A phenylalanine on a strand of the target, a Nudix hydrolase domain-containing protein from candidate phyla bacteria, sat beside a tyrosine in the site covered by a 115-residue nanobody. All structures and outcomes here were computed, and none was tested at the bench.

Target sequence: MEIMNTTILIIGVVKKDNQVLLRKKLPGAGPYKELWYLFGGKIELEKEAPEEIIQKTIKEQAGIDVKMTQRFGWDTEIKPNEQGVETFYLYLDTLCEYISGELKPGPGIFYLEWADIEKLREYKLNPPSKKLFRRIGYLKD

Starting nanobody: QVQLQESGGGLVQPGGSLRLSCAASGSVSSILGTGWYRQPPGKQREWVATIFRDGYILYADSVKGRFAISRDNAKNTVYLQMNDLKPEDTAVYYCNAMLRPGDSWGQGTQVTVSS

The two are predicted to dock like this:
């Protein structure tokens, strides 16, 4: 069987009114420049449905209840994983609407912030998130 | 605009203690969190600890249990109490204030742990 190592991630754009939720990871060794990220969960065979995975991930990392309401499409990338193995990544991009709760940073989360969609240019977004925001029209260029 | 002034660095023996201070001035009400980073010789700057505006505190694993971050709101000053110091704690320590947008940094204070 000739298949490349594959990782499927469900990505959640968490929206409340005219804002999206962004996160910073714990600071690592290296430069002081910091990137902002969206939320993502790994989809594995024989596990929860994708919408359950992303809703649970957001609850764990941000402490809020959301509902996945829309699919924004998909994107792909080929890059080495953490073990250096060339891996095909499939990103399933979704809209997750805020329902309730107050922000509580979970494990691995340094900071959480509601960002005005109109001001997303002020955030140094990681490249996949920047690409997604351009595709869905939240970031104009 | 926020300015940061560090103090309290110096030379100390292994097992000793130091307290670093970071005094903030300017638009201090805009600070979302204040913390400490360090740059060991020949290595990249790394995060040490942060205290956020709401009082929430985070530590890097390497200093947890030995370092304590605290804040005096009346003086707009954040402290880093460093106990049980080890040679690997030798670094230039930088104060950092989280702002929107971006951050403000102090000029750094040298901590040297050597017998």
């Amino acid at each position: 069987m000739e298949i490349m190592n594959t990782t499927i991630l469900i990505i959640g754009v968490v929206k409340k009114d005219n804002q999206v939720l962004l996160r910073k990871k714990l600071p690592g060794a290296g430069p002081y420049k910091e990137l902002w990220y969206l939320f993502g969960g790994k989809i594995e065979l024989e596990k929860e449905a994708p919408e359950e995975i992303i809703q649970k991930t957001i609850k764990e990392q941000a402490g809020i209840d959301v509902k996945m309401t829309q699919r924004f499409g998909w994107d792909t990338e080929i890059k080495p994983n953490e073990q250096g193995v060339e891996t095909f990544y499939l990103y399933l991009d979704t809209l997750c609407e805020y329902i309730s709760g107050e922000l509580k940073p979970g494990p691995g989360i340094f900071y959480l912030e509601w960002a005005d969609i109109e001001k997303l240019r002020e955030y140094k977004l990681n490249p996949p998130s920047k690409k997604l925001f351009r595709r869905i029209g939240y970031l104009k260029d | 605009q926020v300015q940061l002034q560090e103090s309290g660095g110096g030379l100390v023996q292994p097992g000793g203690s130091l307290r670093l201070s970071c005094a903030a001035s300017g638009s201090v009400s805009s600070i979302l969190g204040t913390g400490w980073y360090r740059q060991p010789p020949g290595k990249q700057r790394e995060w040490v600890a942060t205290i956020f505006r709401d009082g929430y505190i985070l530590y890097a694993d390497s200093v947890k249990g030995r370092f304590a971050i605290s804040r005096d709101n009346a003086k707009n000053t954040v402290y880093l109490q460093m106990n049980d110091l080890k040679p690997e704690d030798t670094a230039v320590y930088y104060c950092n204030a989280m702002l929107r947008p971006g951050d403000s940094w102090g000029q750094g204070t040298q901590v040297t742990v050597s017998s």

Numbering ran sequentially along each chain, without an antibody scheme. The binder's framework Trp47 and CDR2 residues Thr50, Phe52 and Leu58 surrounded target Phe110. From CDR3, Met98 touched target Tyr111 and Arg100 paired with target Glu113. A script chose each binder mutation and applied it to the parent, the best design so far.

The Thr50→Phe mutant was predicted to bind far less avidly than the parent. The CDR2 threonine had rested against target Phe110, whereas the variant could not be placed reliably. A second ring probably overcrowded the space.

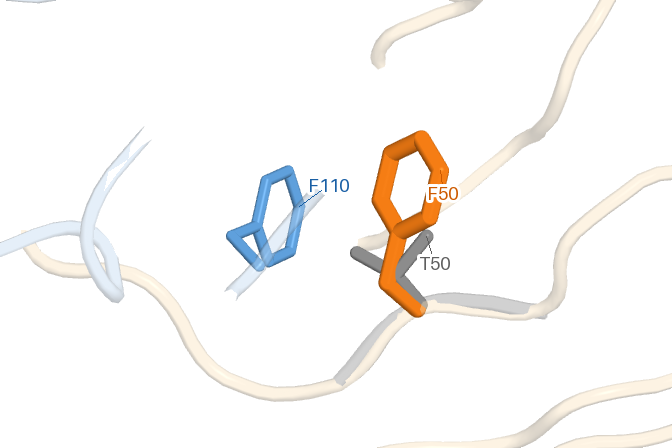
Thr50→Phe laid onto the parent's pose near target Phe110, with the old side chain gray, the new one orange and target residues blue. Dashes in these pictures mark polar contacts in a single prediction; a bond that most other predictions lack is treated as absent in the text.

The Arg100→Asn variant was expected to lose much of its affinity. Arginine had formed a salt bridge with target Glu113 and leaned on target Tyr123. With asparagine, presumably lacking both the reach and the charge, no dependable complex emerged.

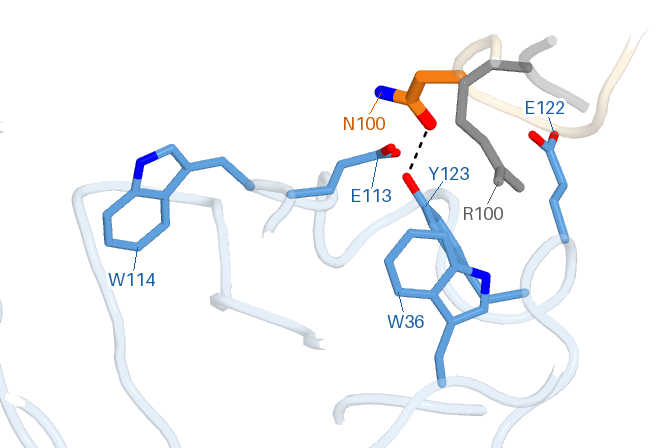
Arg100→Asn with target Trp36, Glu113 and Tyr123.

Phe52→Trp made predicted binding no different, so the parent stayed. The indole still met target Phe110 and Tyr111 and added a hydrogen bond to the Phe110 backbone. Binder Met98 lost touch with Tyr111, perhaps cancelling that gain.

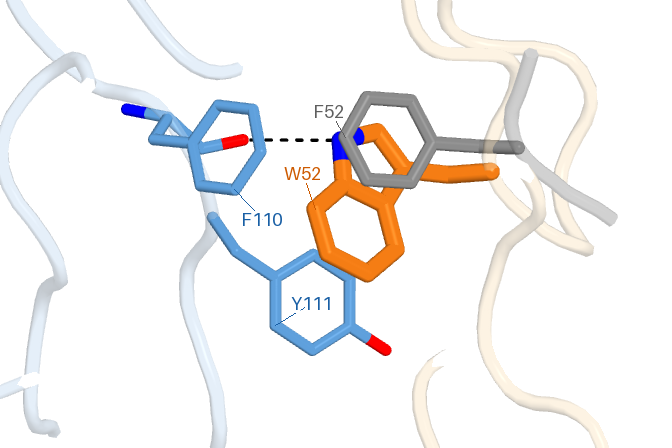
Phe52→Trp with target Phe110 and Tyr111.

For the Phe52→Ile variant, computed affinity fell steeply. The phenyl ring had spanned target Phe110 and Tyr111, but isoleucine left the binding mode uncertain. Hydrophobicity alone apparently could not replace a broad, flat face.

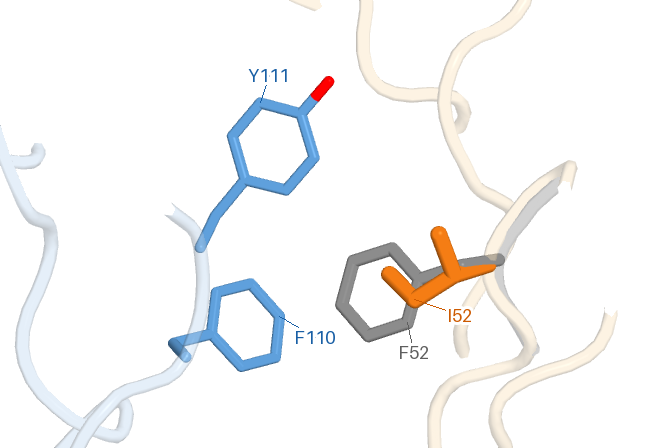
Phe52→Ile laid onto the parent's pose, with target Phe110 and Tyr111.

Arg100→Ser was likely a major setback. Serine could not reproduce the ion pair with target Glu113, and no convincing placement was found, echoing the result with asparagine.

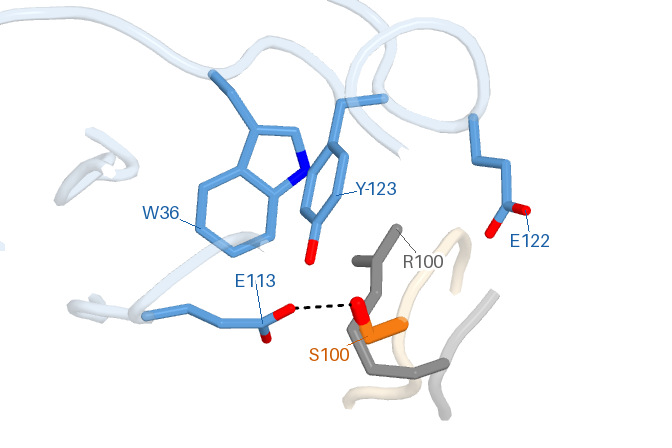
Arg100→Ser with target Trp36, Glu113 and Tyr123.

The Tyr56→Arg mutant was predicted to bind far more avidly and became the parent. The CDR2 tyrosine had only grazed target Pro105. Arginine lay against it and hydrogen-bonded to the backbone of target Ile109 and Phe110, although binder Arg100 left target Tyr123. A flexible, positively charged donor plausibly suited the backbone carbonyls here.

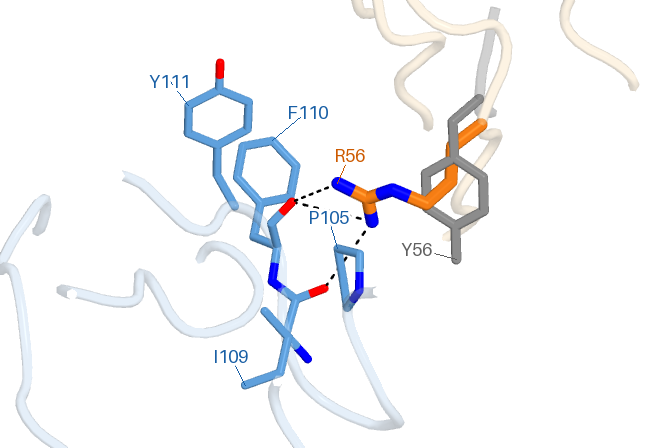
Tyr56→Arg with target Pro105, Ile109 and Phe110.

The Arg100→Lys variant was expected to keep the parent's affinity and was not adopted. Lysine preserved the salt bridge to target Glu113 and hydrogen-bonded to target Tyr123, while binder Arg56 lost its bond to target Ile109. Either long, positive side chain seemed to serve.

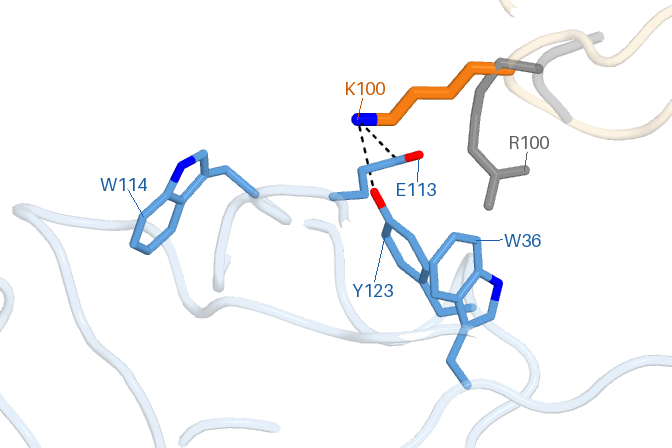
Arg100→Lys with target Trp36, Glu113 and Tyr123.

Phe52→Leu made modelled binding much weaker. Leucine retained target Phe110 but lost Tyr111, and the nanobody shifted. Its Arg56 parted from target Pro105 and Ile109, and its Arg45 lost a backbone hydrogen bond with target Gly30. New contacts from binder Met98 and Asp103 to target Lys24 evidently did not compensate.

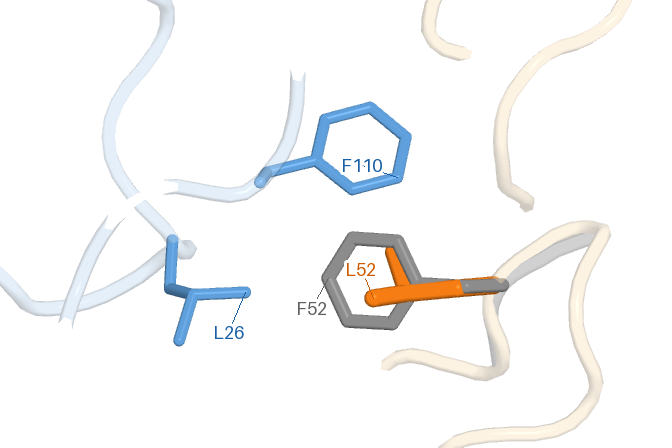
Phe52→Leu with target Leu26 and Phe110, the parent laid onto the new pose.

For the Ile57→Lys variant, predicted affinity stayed level, and the parent was retained. Neither side chain at this CDR2 position engaged the target consistently. The bond from binder Arg45 to target Gly30 disappeared at no apparent cost.

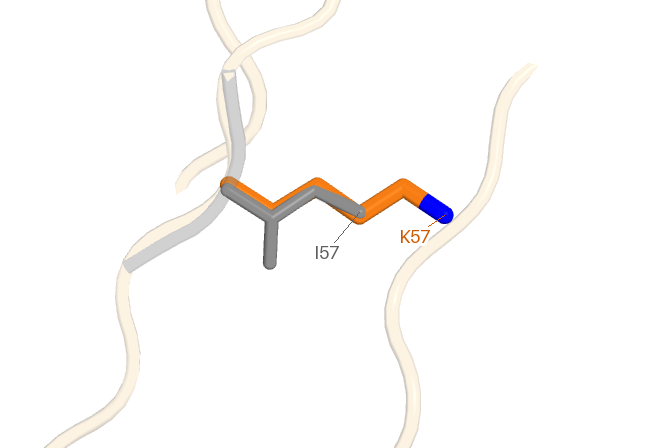
Ile57→Lys, with no target residue close enough to draw.

Leu32→Trp was likely a setback. The CDR1 leucine had just brushed target Tyr111, and tryptophan made fuller contact. However, binder Met98 lost that same tyrosine and binder Arg56 its bond to target Ile109, suggesting that the bulky ring disturbed other contacts.

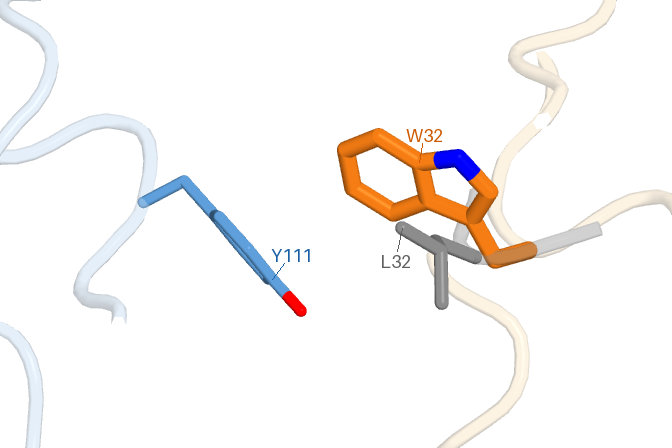
Leu32→Trp with target Tyr111.

The Leu58→His mutant was predicted to bind far less avidly. Histidine kept leucine's contact with target Phe110 and added target Leu26, while binder Arg45 released target Gly30. These contacts hardly explained so large a drop, though burying a polar ring among hydrophobic residues may have been costly.

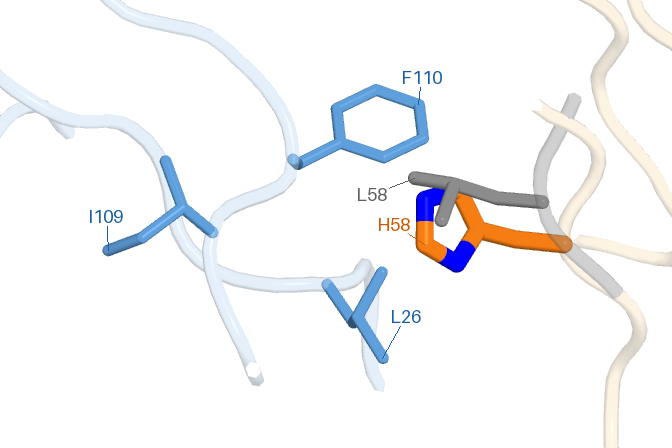
Leu58→His with target Leu26, Ile109 and Phe110.

The Leu99→Lys variant was expected to gain affinity and became the parent. Neither residue at this CDR3 position held a lasting target contact. Elsewhere, binder Leu32, Tyr37 and Met98 gained contacts with target Trp36, Tyr32 and Lys24, respectively, while the hydrogen bonds to target Gly30 and Ile109 vanished. The benefit appeared indirect, perhaps a resettling of the loop.

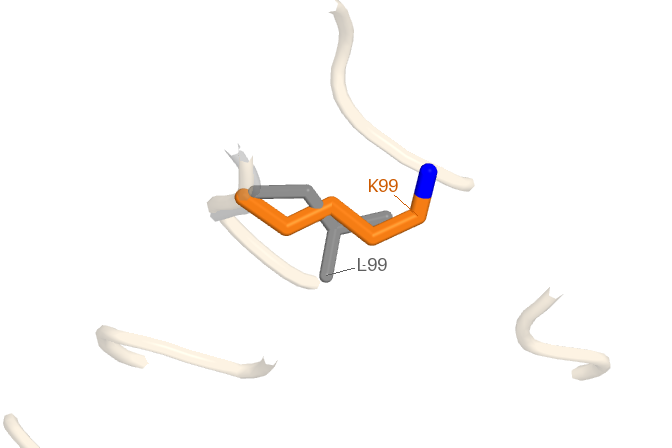
Leu99→Lys, the parent laid onto the new pose, with no target residue close enough to draw.

Leu32→Phe made computed binding no different and was set aside. Both side chains lay against target Trp36 and Tyr111. Binder Met98 lost Tyr111 and binder Asp103 stopped packing against target Tyr32, so the ring seemed tolerated but offered nothing new.

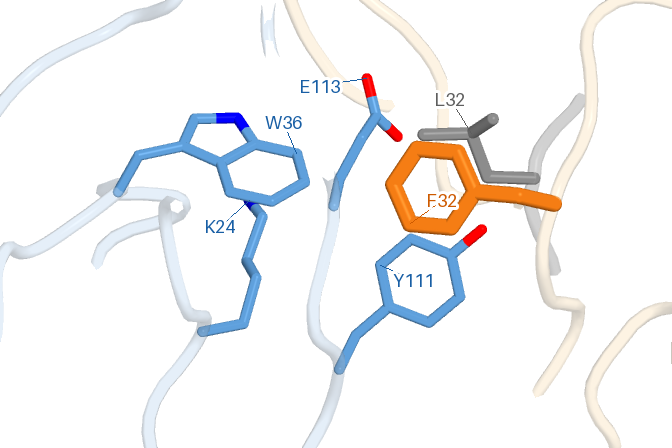
Leu32→Phe with target Trp36 and Tyr111.

For the Asp103→Asn variant, predicted affinity fell. Despite sitting near the like charge of target Glu34, the CDR3 aspartate had packed against and hydrogen-bonded with both that residue and target Tyr32. Asparagine held neither, and binder Arg100 lost a salt bridge to target Glu122, among other changes. The carboxylate apparently contributed more than the repulsion cost.

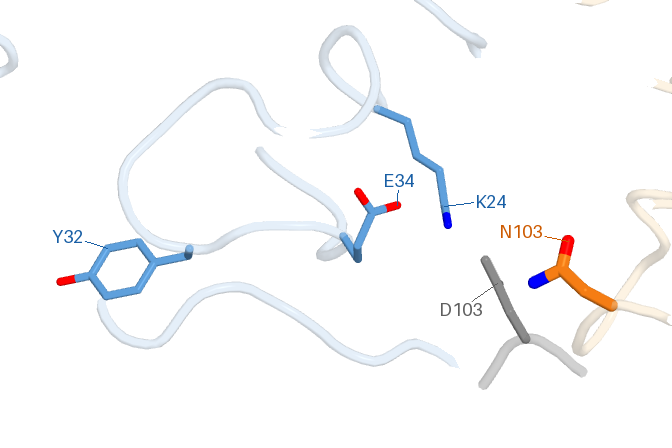
Asp103→Asn with target Lys24, Tyr32 and Glu34.

Thr50→Lys was likely a severe setback. Lysine still touched target Phe110, but binder Met98 lost that ring and binder Asp103 its packing against target Tyr32, while binder Gln44 gained target Pro31. As with phenylalanine, excess size was a plausible cause, here compounded by charge in a hydrophobic cluster.

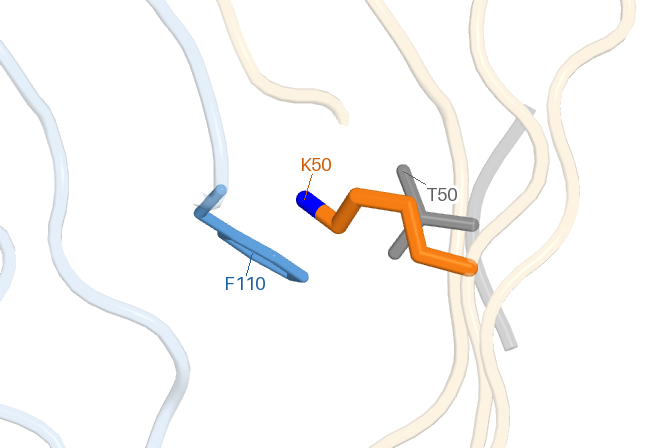
Thr50→Lys with target Phe110.

The Phe52→Leu mutant, now made with Lys99 present, was again predicted to bind far less avidly. Without the ring across target Phe110 and Tyr111, no reliable arrangement emerged, strengthening the case for an aromatic residue.

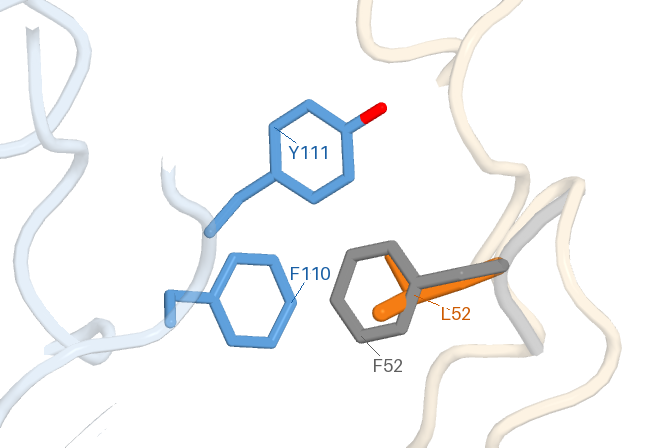
Phe52→Leu with target Phe110 and Tyr111.

The Pro101→Ala variant was expected to gain affinity and became the parent. The CDR3 proline had scarcely reached target Glu122 and Lys124, whereas alanine formed a backbone-to-backbone hydrogen bond with Glu122. Binder Arg100 traded its Glu122 salt bridge for hydrogen bonds with target Trp36, Tyr123 and Lys124. Removing proline restored an amide hydrogen and probably let the loop align with the target's main chain.

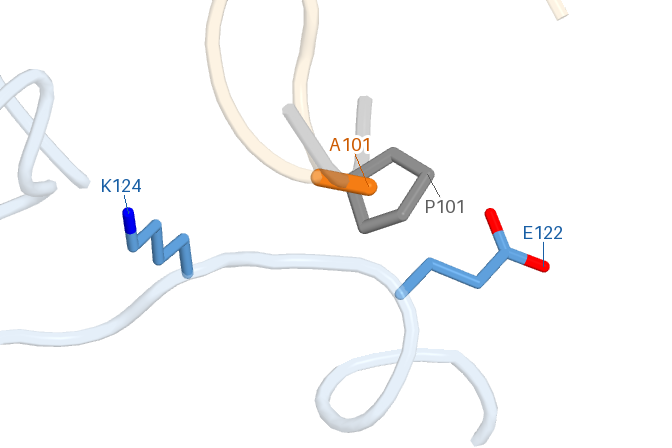
Pro101→Ala with target Glu122 and Lys124.

Arg56→Lys made predicted binding no different, so arginine stayed. Lysine gave up the hydrogen bond to the target's Phe110 backbone and merely skimmed target Pro105. The earlier gain here may therefore have owed more to positive charge, or to removing tyrosine, than to that bond.

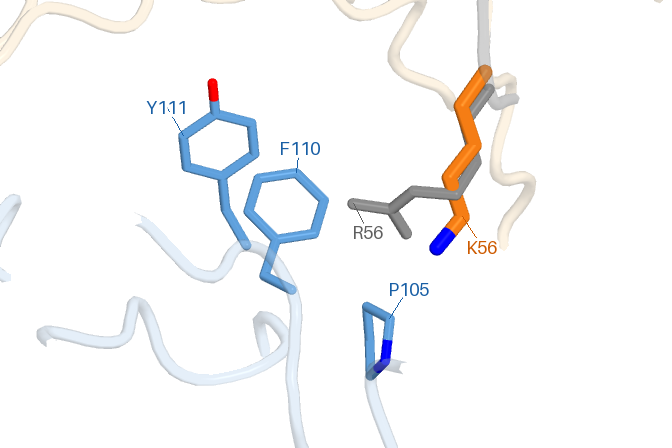
Arg56→Lys with target Pro105, Phe110 and Tyr111.

The best design carried Tyr56→Arg, Leu99→Lys and Pro101→Ala. It was predicted to bind far better than the starting nanobody, with a confidently modelled interface.

Final nanobody: QVQLQESGGGLVQPGGSLRLSCAASGSVSSILGTGWYRQPPGKQREWVATIFRDGRILYADSVKGRFAISRDNAKNTVYLQMNDLKPEDTAVYYCNAMKRAGDSWGQGTQVTVSS

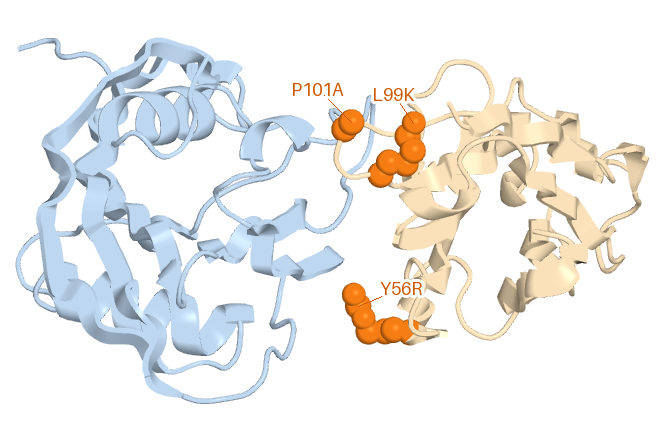
The final complex, with the target pale blue, the binder pale orange and the side chains that differ from the start as orange spheres.

Overall, the predictions favored a close fit around target Phe110 and Tyr111, built from binder Trp47 and Met98 (neither was varied), a small threonine at 50, phenylalanine or tryptophan at 52, and a nonpolar leucine at 58. Around this core they favored arginine or lysine at binder position 56, near target Pro105, and at 100, opposite target Glu113. In CDR3 they also preferred lysine to leucine at 99, alanine to proline at 101 and aspartate to asparagine at 103. The binder changes to avoid were large side chains at 50, aliphatic ones at 52, histidine at 58, short neutral residues at 100, and tryptophan at 32, where leucine or phenylalanine sufficed.